The target was a bacterial DUF1801 domain-containing protein.

Target sequence: MTDNQKTDVDAFLRDTQLVSPENHALIIAIRDMFRKADASFGETIKYGGLVFMSGKDLVGGIFVYRKHLSIEFSVGAGFADPDGFLEGKGKHRRHLKIRTMADLEAKKVATYIAQTVPETGAP

Starting nanobody, numbered sequentially along the chain: QVQLQESGGGLVQAGGSLRLSCAASGSTDNIRSMGWYRQAPGKEREFVAAIYWLGQTEYADSVKGRFTISRDNAKNTVYLQMNSLKPEDTAVYYCAVQPGEDDPVFYWGQGTQVTVSS

Here is the predicted structure of the unmutated complex.
């Protein structure tokens, strides 16, 4: 249910703030970037992270590991990546590893998040 | 490589409790989640519970309210506290590390038998 999904996200963010204020700040900043890219993205908690949905399709997510945070892109293999910041060995998925707030600008995170929005026609 | 060692299985009467343990060793820095799956004879392996690095938990509907997954402060061991056990909980229980961003495969323990008698 949409209300239950909103409640789950609120609880996740509240708990993250208590456990890891540094990761909480990163998650909020990245969430804002996704919302600016497409205000219609759905949000829910899956696989222990905050994920973004286009309809029923998961387009990206934010996942915390022991020493870093990753922004995962479901179809990141198709993204423009001129600086080579995307990592991953899968057929479709790619990710960015983030350790600090400064990494958000240094790795041009907003430009990758913008690519999660479907395009009309060729780039 | 990640190695997983389960313990704590056994025979118990319906309504009883068991606590499973799983210790992880090896290359553990890229672990996002650890969890438990189970497989009854003639059935597919099914999800039971998972715990994620930030402490979020997930449970299969069939075990919610009866099973609790937790992680110790040393971060290398997860537990499954199984209360109010039913005969349908009888299965081999497997500790698992779910696929991570750099490693697309599950890592599995050897399994521990849980048998719940009437």
């Amino acid at each position: 249910m949409t209300d239950n999904q909103k409640t789950d996200v609120d609880a996740f963010l509240r708990d993250t703030q208590l456990v890891s204020p540094e990761n909480h700040a990163l998650i909020i900043a990245i969430r804002d970037m996704f919302r600016k890219a497409d205000a219609s993205f759905g949000e829910t908690i899956k696989y222990g992270g905050l994920v973004f949905m286009s309809g029923k399709d998961l387009v990206g997510g934010i996942f915390v590991y022991r020493k870093h945070l990753s922004i995962e892109f479901s179809v990141g293999a198709g993204f423009a990546d001129p600086d080579g910041f995307l990592e991953g060995k899968g057929k479709h998925r790619r990710h960015l590893k983030i350790r600090t707030m400064a990494d958000l600008e240094a790795k041009k995170v907003a430009t990758y998040i913008a690519q999660t929005v479907p395009e009309t026609g060729a780039p | 490589q990640v190695q997983l060692q389960e313990s704590g299985g056994g025979l118990v009467q319906a309504g009883g409790s068991l606590r499973l343990s799983c210790a992880a060793s090896g290359s553990t820095d890229n672990i996002r989640s650890m969890g438990w799956y189970r497989q009854a004879p003639g059935k597919e392996r099914e999800f039971v519970a998972a715990i994620y690095w930030l402490g979020q938990t997930e449970y299969a509907d069939s075990v919610k309210g009866r099973f609790t997954i937790s992680r110790d402060n040393a971060k290398n061991t997860v537990y499954l506290q199984m209360n109010s056990l039913k005969p349908e909980d009888t299965a081999v229980y497997y500790c698992a590390v779910q696929p991570g961003e750099d490693d697309p495969v599950f890592y599995w323990g050897q399994g521990t038998q849980v048998t719940v008698s009437s």

All structures and outcomes here were computational predictions, and none was tested experimentally.

With T28S in CDR1 and Q56W in CDR2, the binder was expected to bind more tightly. Gln56 had only grazed the target, whereas Trp56 lay against its Asp8, Ala11, Phe12 and Ile45. Position 28 lost a faint contact with target Arg66, and binder Arg32 gained polar bonds to target Tyr65 and Glu72. Burial of the large ring seemed the likeliest benefit, though it was not tested alone. This mutant became the working design.

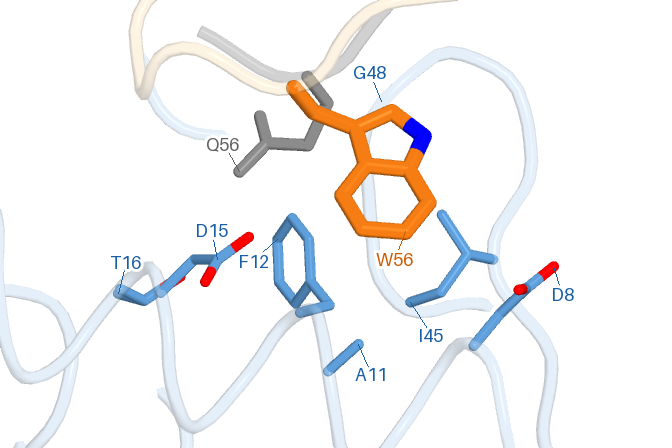
Q56W near target Asp8, Ala11, Phe12 and Ile45, with the old side chain gray, the new one orange and target residues blue. These views use one predicted model apiece and draw its polar contacts as dashes; the discussion ignores those that don't recur across predictions.

Against the working design, the mutant with G100I and D102H in CDR3 lost on predicted affinity. Ile100 settled against target Tyr65 and His95, but His102 gave up the aspartate's salt bridge to target Lys97. Between them, binder Glu101 lost its hydrogen bonds to target His68 and Ser70. The new hydrophobic contact apparently could not repay these polar losses.

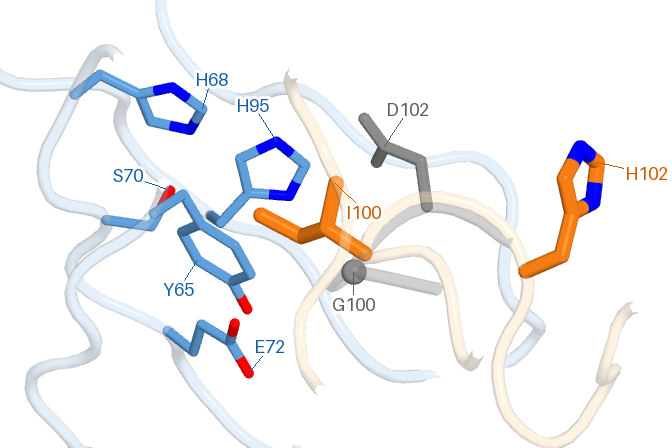
G100I and D102H with target Tyr65, His68, Ser70 and His95, the old binder laid onto the new pose.

Carrying L54G in CDR2, the binder was predicted to attach more firmly. Leu54 had rested on target Thr16 and Val64, which glycine only brushed. Meanwhile, binder Ser28 gained a hydrogen bond to target Arg66, and Glu101 fitted against target Ser70. Removing the side chain may have let the loops seat better. The change was kept.

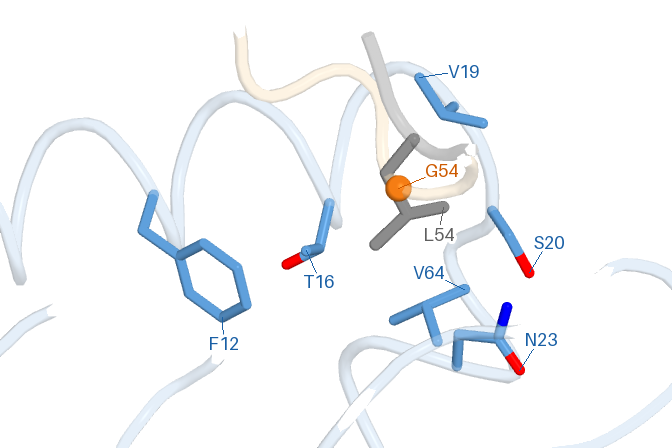
L54G beside target Phe12, Thr16 and Val64.

S28T and W56Q were evaluated together, and this binder was predicted to bind far more weakly than the working design. Thr28 lost the serine's hydrogen bond to target Arg66. Gln56 touched target Ile45 and Gly48 but left the helix bearing Asp8, Ala11 and Phe12. This reversal supported the value of the earlier pair without separating its members.

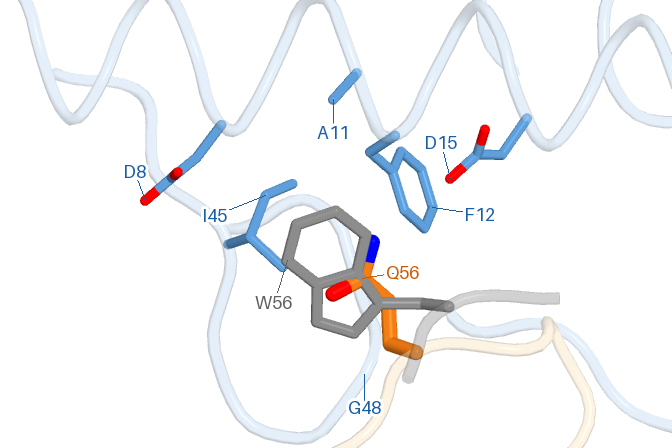
W56Q near target Asp8, Ala11, Phe12 and Ile45.

With P104L in CDR3, the binder was expected to bind about as tightly. Neither residue made lasting contact with the target, and a new backbone hydrogen bond from binder Glu101 to target Arg93 brought no evident benefit. Pro104 stayed.

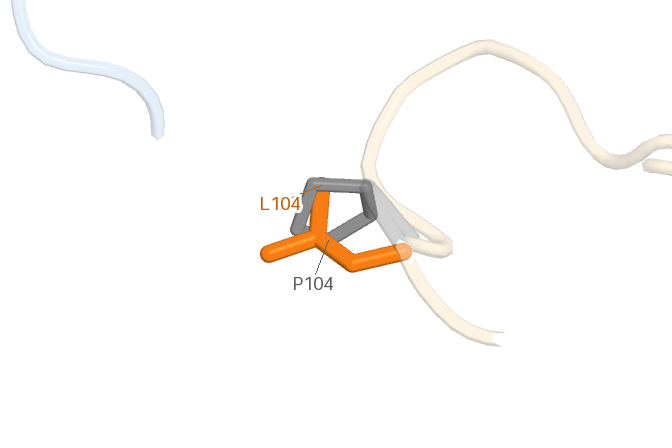
P104L, with no target residue near enough to draw.

The mutant with R32G in CDR1 and Y52W in CDR2 lost heavily to the working design on predicted affinity. Arg32 had lain against target Phe63 and Tyr65 while bonding to Tyr65 and Glu72, and Tyr52 had covered target Tyr47 and Gly48. The mutant could not be placed reliably, so its contacts were unknown. Either stripping one side chain or enlarging the other could have spoiled the fit.

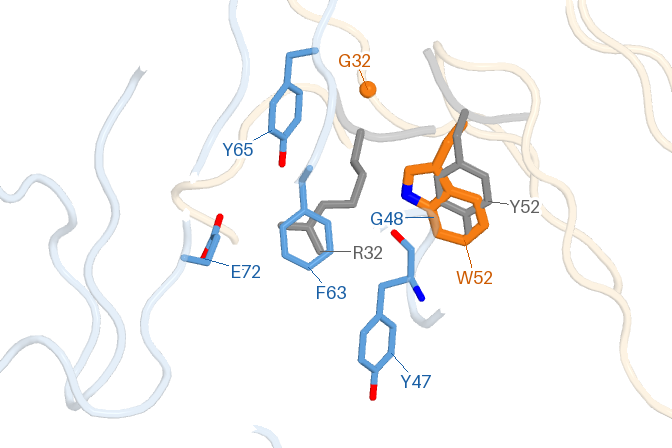
R32G and Y52W with target Tyr47, Gly48, Phe63, Tyr65 and Glu72.

Carrying R32Y and G100Y, the binder was predicted to attach far less firmly. Again no trustworthy pose emerged. Arg32 and Gly100 had both bordered target Tyr65, so two new rings might have crowded that spot, but no contacts were available to confirm it.

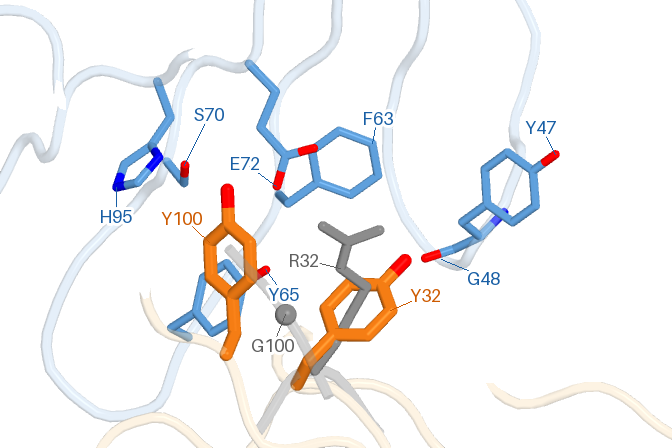
R32Y and G100Y with target Phe63, Tyr65 and Glu72, the mutant laid onto the earlier design's pose.

S28I in CDR1 and P99L in CDR3 gave a binder predicted to bind more strongly than the working design. Ile28 traded a hydrogen bond for nonpolar contact with target Arg66, whose long side chain can accept a hydrophobic neighbor. Position 99 stayed clear of the target, although replacing proline may have relaxed the loop, where Asp102 gained a backbone hydrogen bond to target Arg93. Both changes were carried forward.

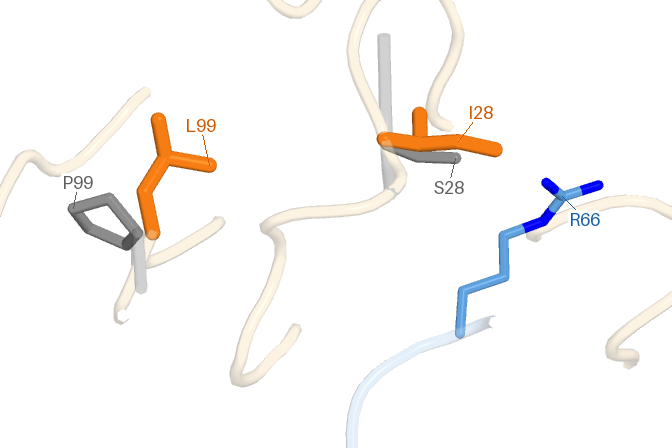
S28I and P99L, with target Arg66.

With R32L and the CDR3 change V105T, the binder was expected to bind more tightly. Leu32 kept the contacts with target Phe63 and Tyr65 while giving up arginine's hydrogen bond and salt bridge, suggesting that covering the rings mattered more than charge. Thr105, like the valine, made no lasting contact. Binder Asp102 shifted from target Arg93 to Gly88 and Lys89. Both changes entered the working design.

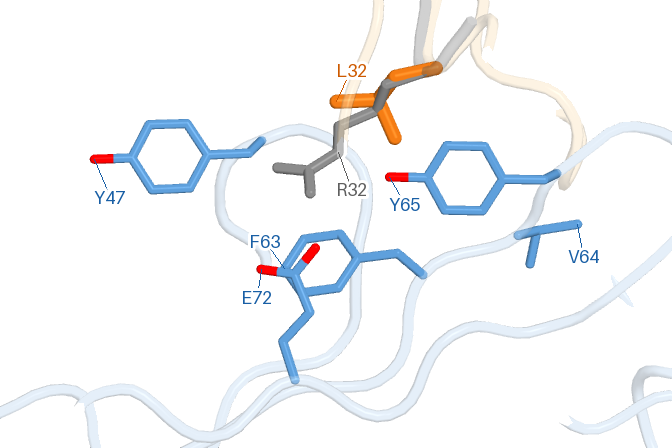
R32L beside target Phe63, Tyr65 and Glu72.

Against that design, the mutant with W53D and G55K in CDR2 lost by a wide margin on predicted affinity. Asp53 still touched target Val64, Tyr65 and Arg66, adding a salt bridge and a hydrogen bond to Arg66, and Lys55 reached target Val19. However, binder Asp29 lost its own bridge to that arginine, which now lay near binder Arg71. Exchanging one salt bridge for another probably did little to replace tryptophan's broad surface.

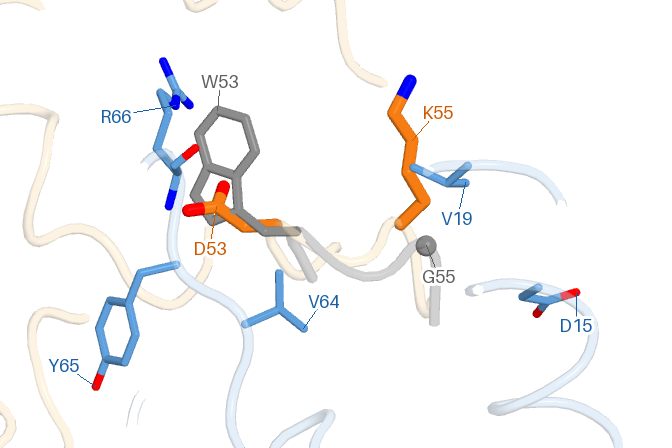
W53D and G55K near target Val19, Val64, Tyr65 and Arg66.

Carrying L32R and G100R, the binder was predicted to attach much less firmly. Arg32 recovered its polar bonds, and Arg100 made a backbone hydrogen bond to target Arg93. Yet both new positive charges sat near Arg93, and binder Asp102 left target Gly88 and Lys89. Repulsion and a displaced CDR3 were plausible causes.

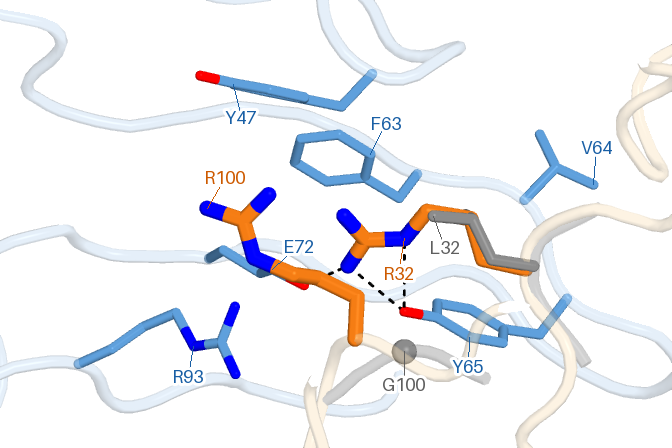
L32R and G100R with target Phe63, Tyr65, Glu72 and Arg93.

The binder with I28L and D102S was predicted to bind more weakly than the working design. Leu28 met target Arg66 much as isoleucine had. Asp102 had nestled against target Gly88 and Lys89, hydrogen bonding to the lysine's backbone, whereas Ser102 bonded to target Arg93 and His95. The contacts pointed toward position 102, where an acid may better suit the basic surroundings.

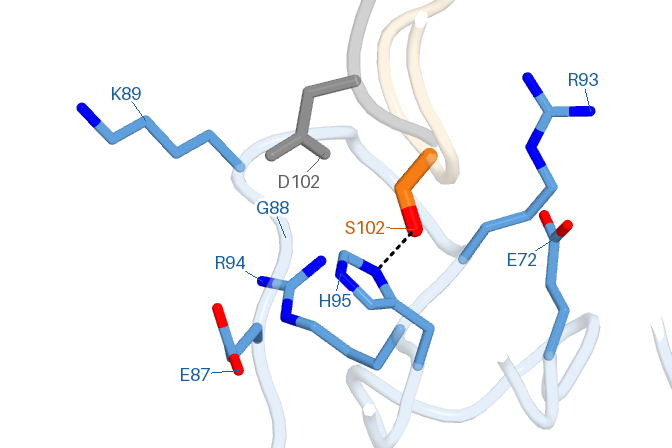
D102S among target Gly88, Lys89, Arg93 and His95.

With G54Y and D102R, the binder was expected to bind far less tightly. Tyr54 pressed against target Phe12, Thr16, Gly48 and Val64, while binder Trp56 lost its contact with Phe12. Arg102 left target Gly88 and Lys89 and formed a salt bridge with Glu72, at the price of approaching Arg93. Binder Leu32 also lost target Phe63, and Glu101 lost its backbone bond to target Tyr65. The new contacts seemed to come at the expense of better ones.

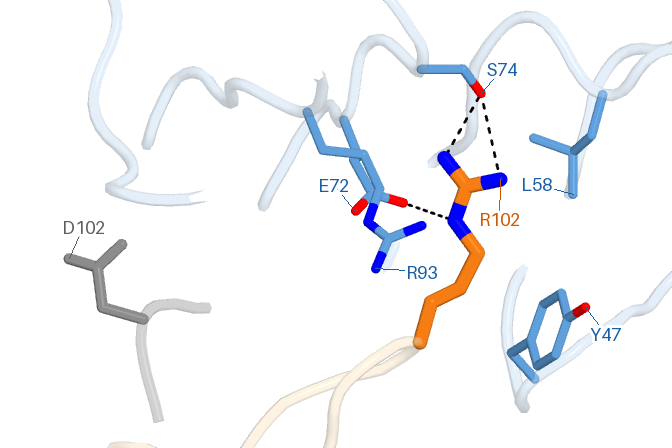
D102R with target Tyr47, Leu58, Glu72 and Arg93, the old binder laid onto the new pose.

Against the working design, the mutant with L32P and G100K lost on predicted affinity. Pro32 touched target Tyr65 but no longer Phe63. Lys100 reached target Tyr47 and Phe63 and paired with Glu72, though its charge lay near Arg93. Binder Glu101 lost its backbone bond to target Tyr65, and Asp102 left its loop contacts, again suggesting a disturbed CDR3.

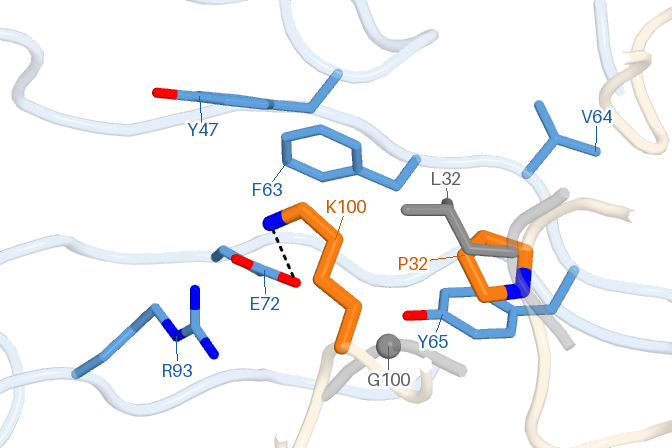
L32P and G100K with target Tyr47, Phe63, Tyr65, Glu72 and Arg93.

Carrying W53L and E101D, the binder was predicted to attach less firmly. Leu53 touched the same target residues as tryptophan, with a smaller side chain. Asp101 kept hydrogen bonds to target Tyr65 and Ser70 but lost glutamate's bond to His68 and salt bridge to Lys97. Shorter reach at either position could have explained the outcome.

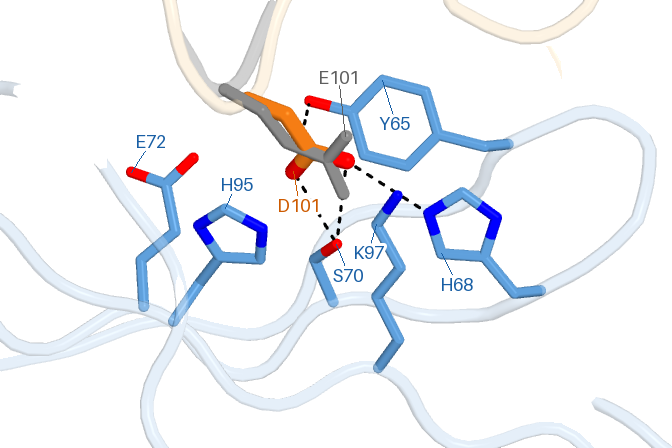
E101D among target Tyr65, His68, Ser70 and Lys97.

The best design overall combined T28I, R32L, L54G, Q56W, P99L and V105T. It had a confidently modelled interface and was predicted to bind far more tightly than the starting nanobody.

Final sequence: QVQLQESGGGLVQAGGSLRLSCAASGSIDNILSMGWYRQAPGKEREFVAAIYWGGWTEYADSVKGRFTISRDNAKNTVYLQMNSLKPEDTAVYYCAVQLGEDDPTFYWGQGTQVTVSS

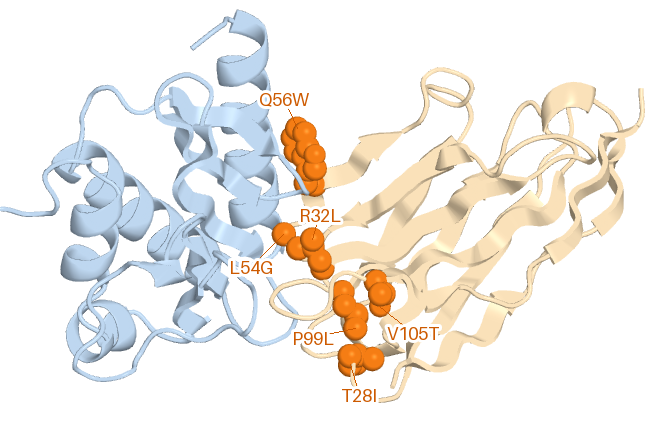
The final complex, with the target pale blue, the binder pale orange and side chains that differ from the start shown as orange spheres.

The predictions favored broad, largely nonpolar contact from CDR1 and CDR2: binder Trp56 over target Phe12 and Ile45, Trp53 along target Val64 to Arg66, Tyr52 by target Tyr47, and Leu32 on target Phe63 and Tyr65. Binder Ile28 and Asp29 offered target Arg66 a hydrophobic neighbor and an opposite charge. In CDR3, they favored two acids, with Glu101 long enough to reach target His68 and Lys97, and Asp102 against the target's Gly88 and Lys89. They also favored glycine at binder positions 54 and 100, and disfavored added positive charge near target Arg93 or new contacts that displaced established ones. Most of these preferences rested on paired changes or untested contacts, and only the gain from glycine at 54 was isolated.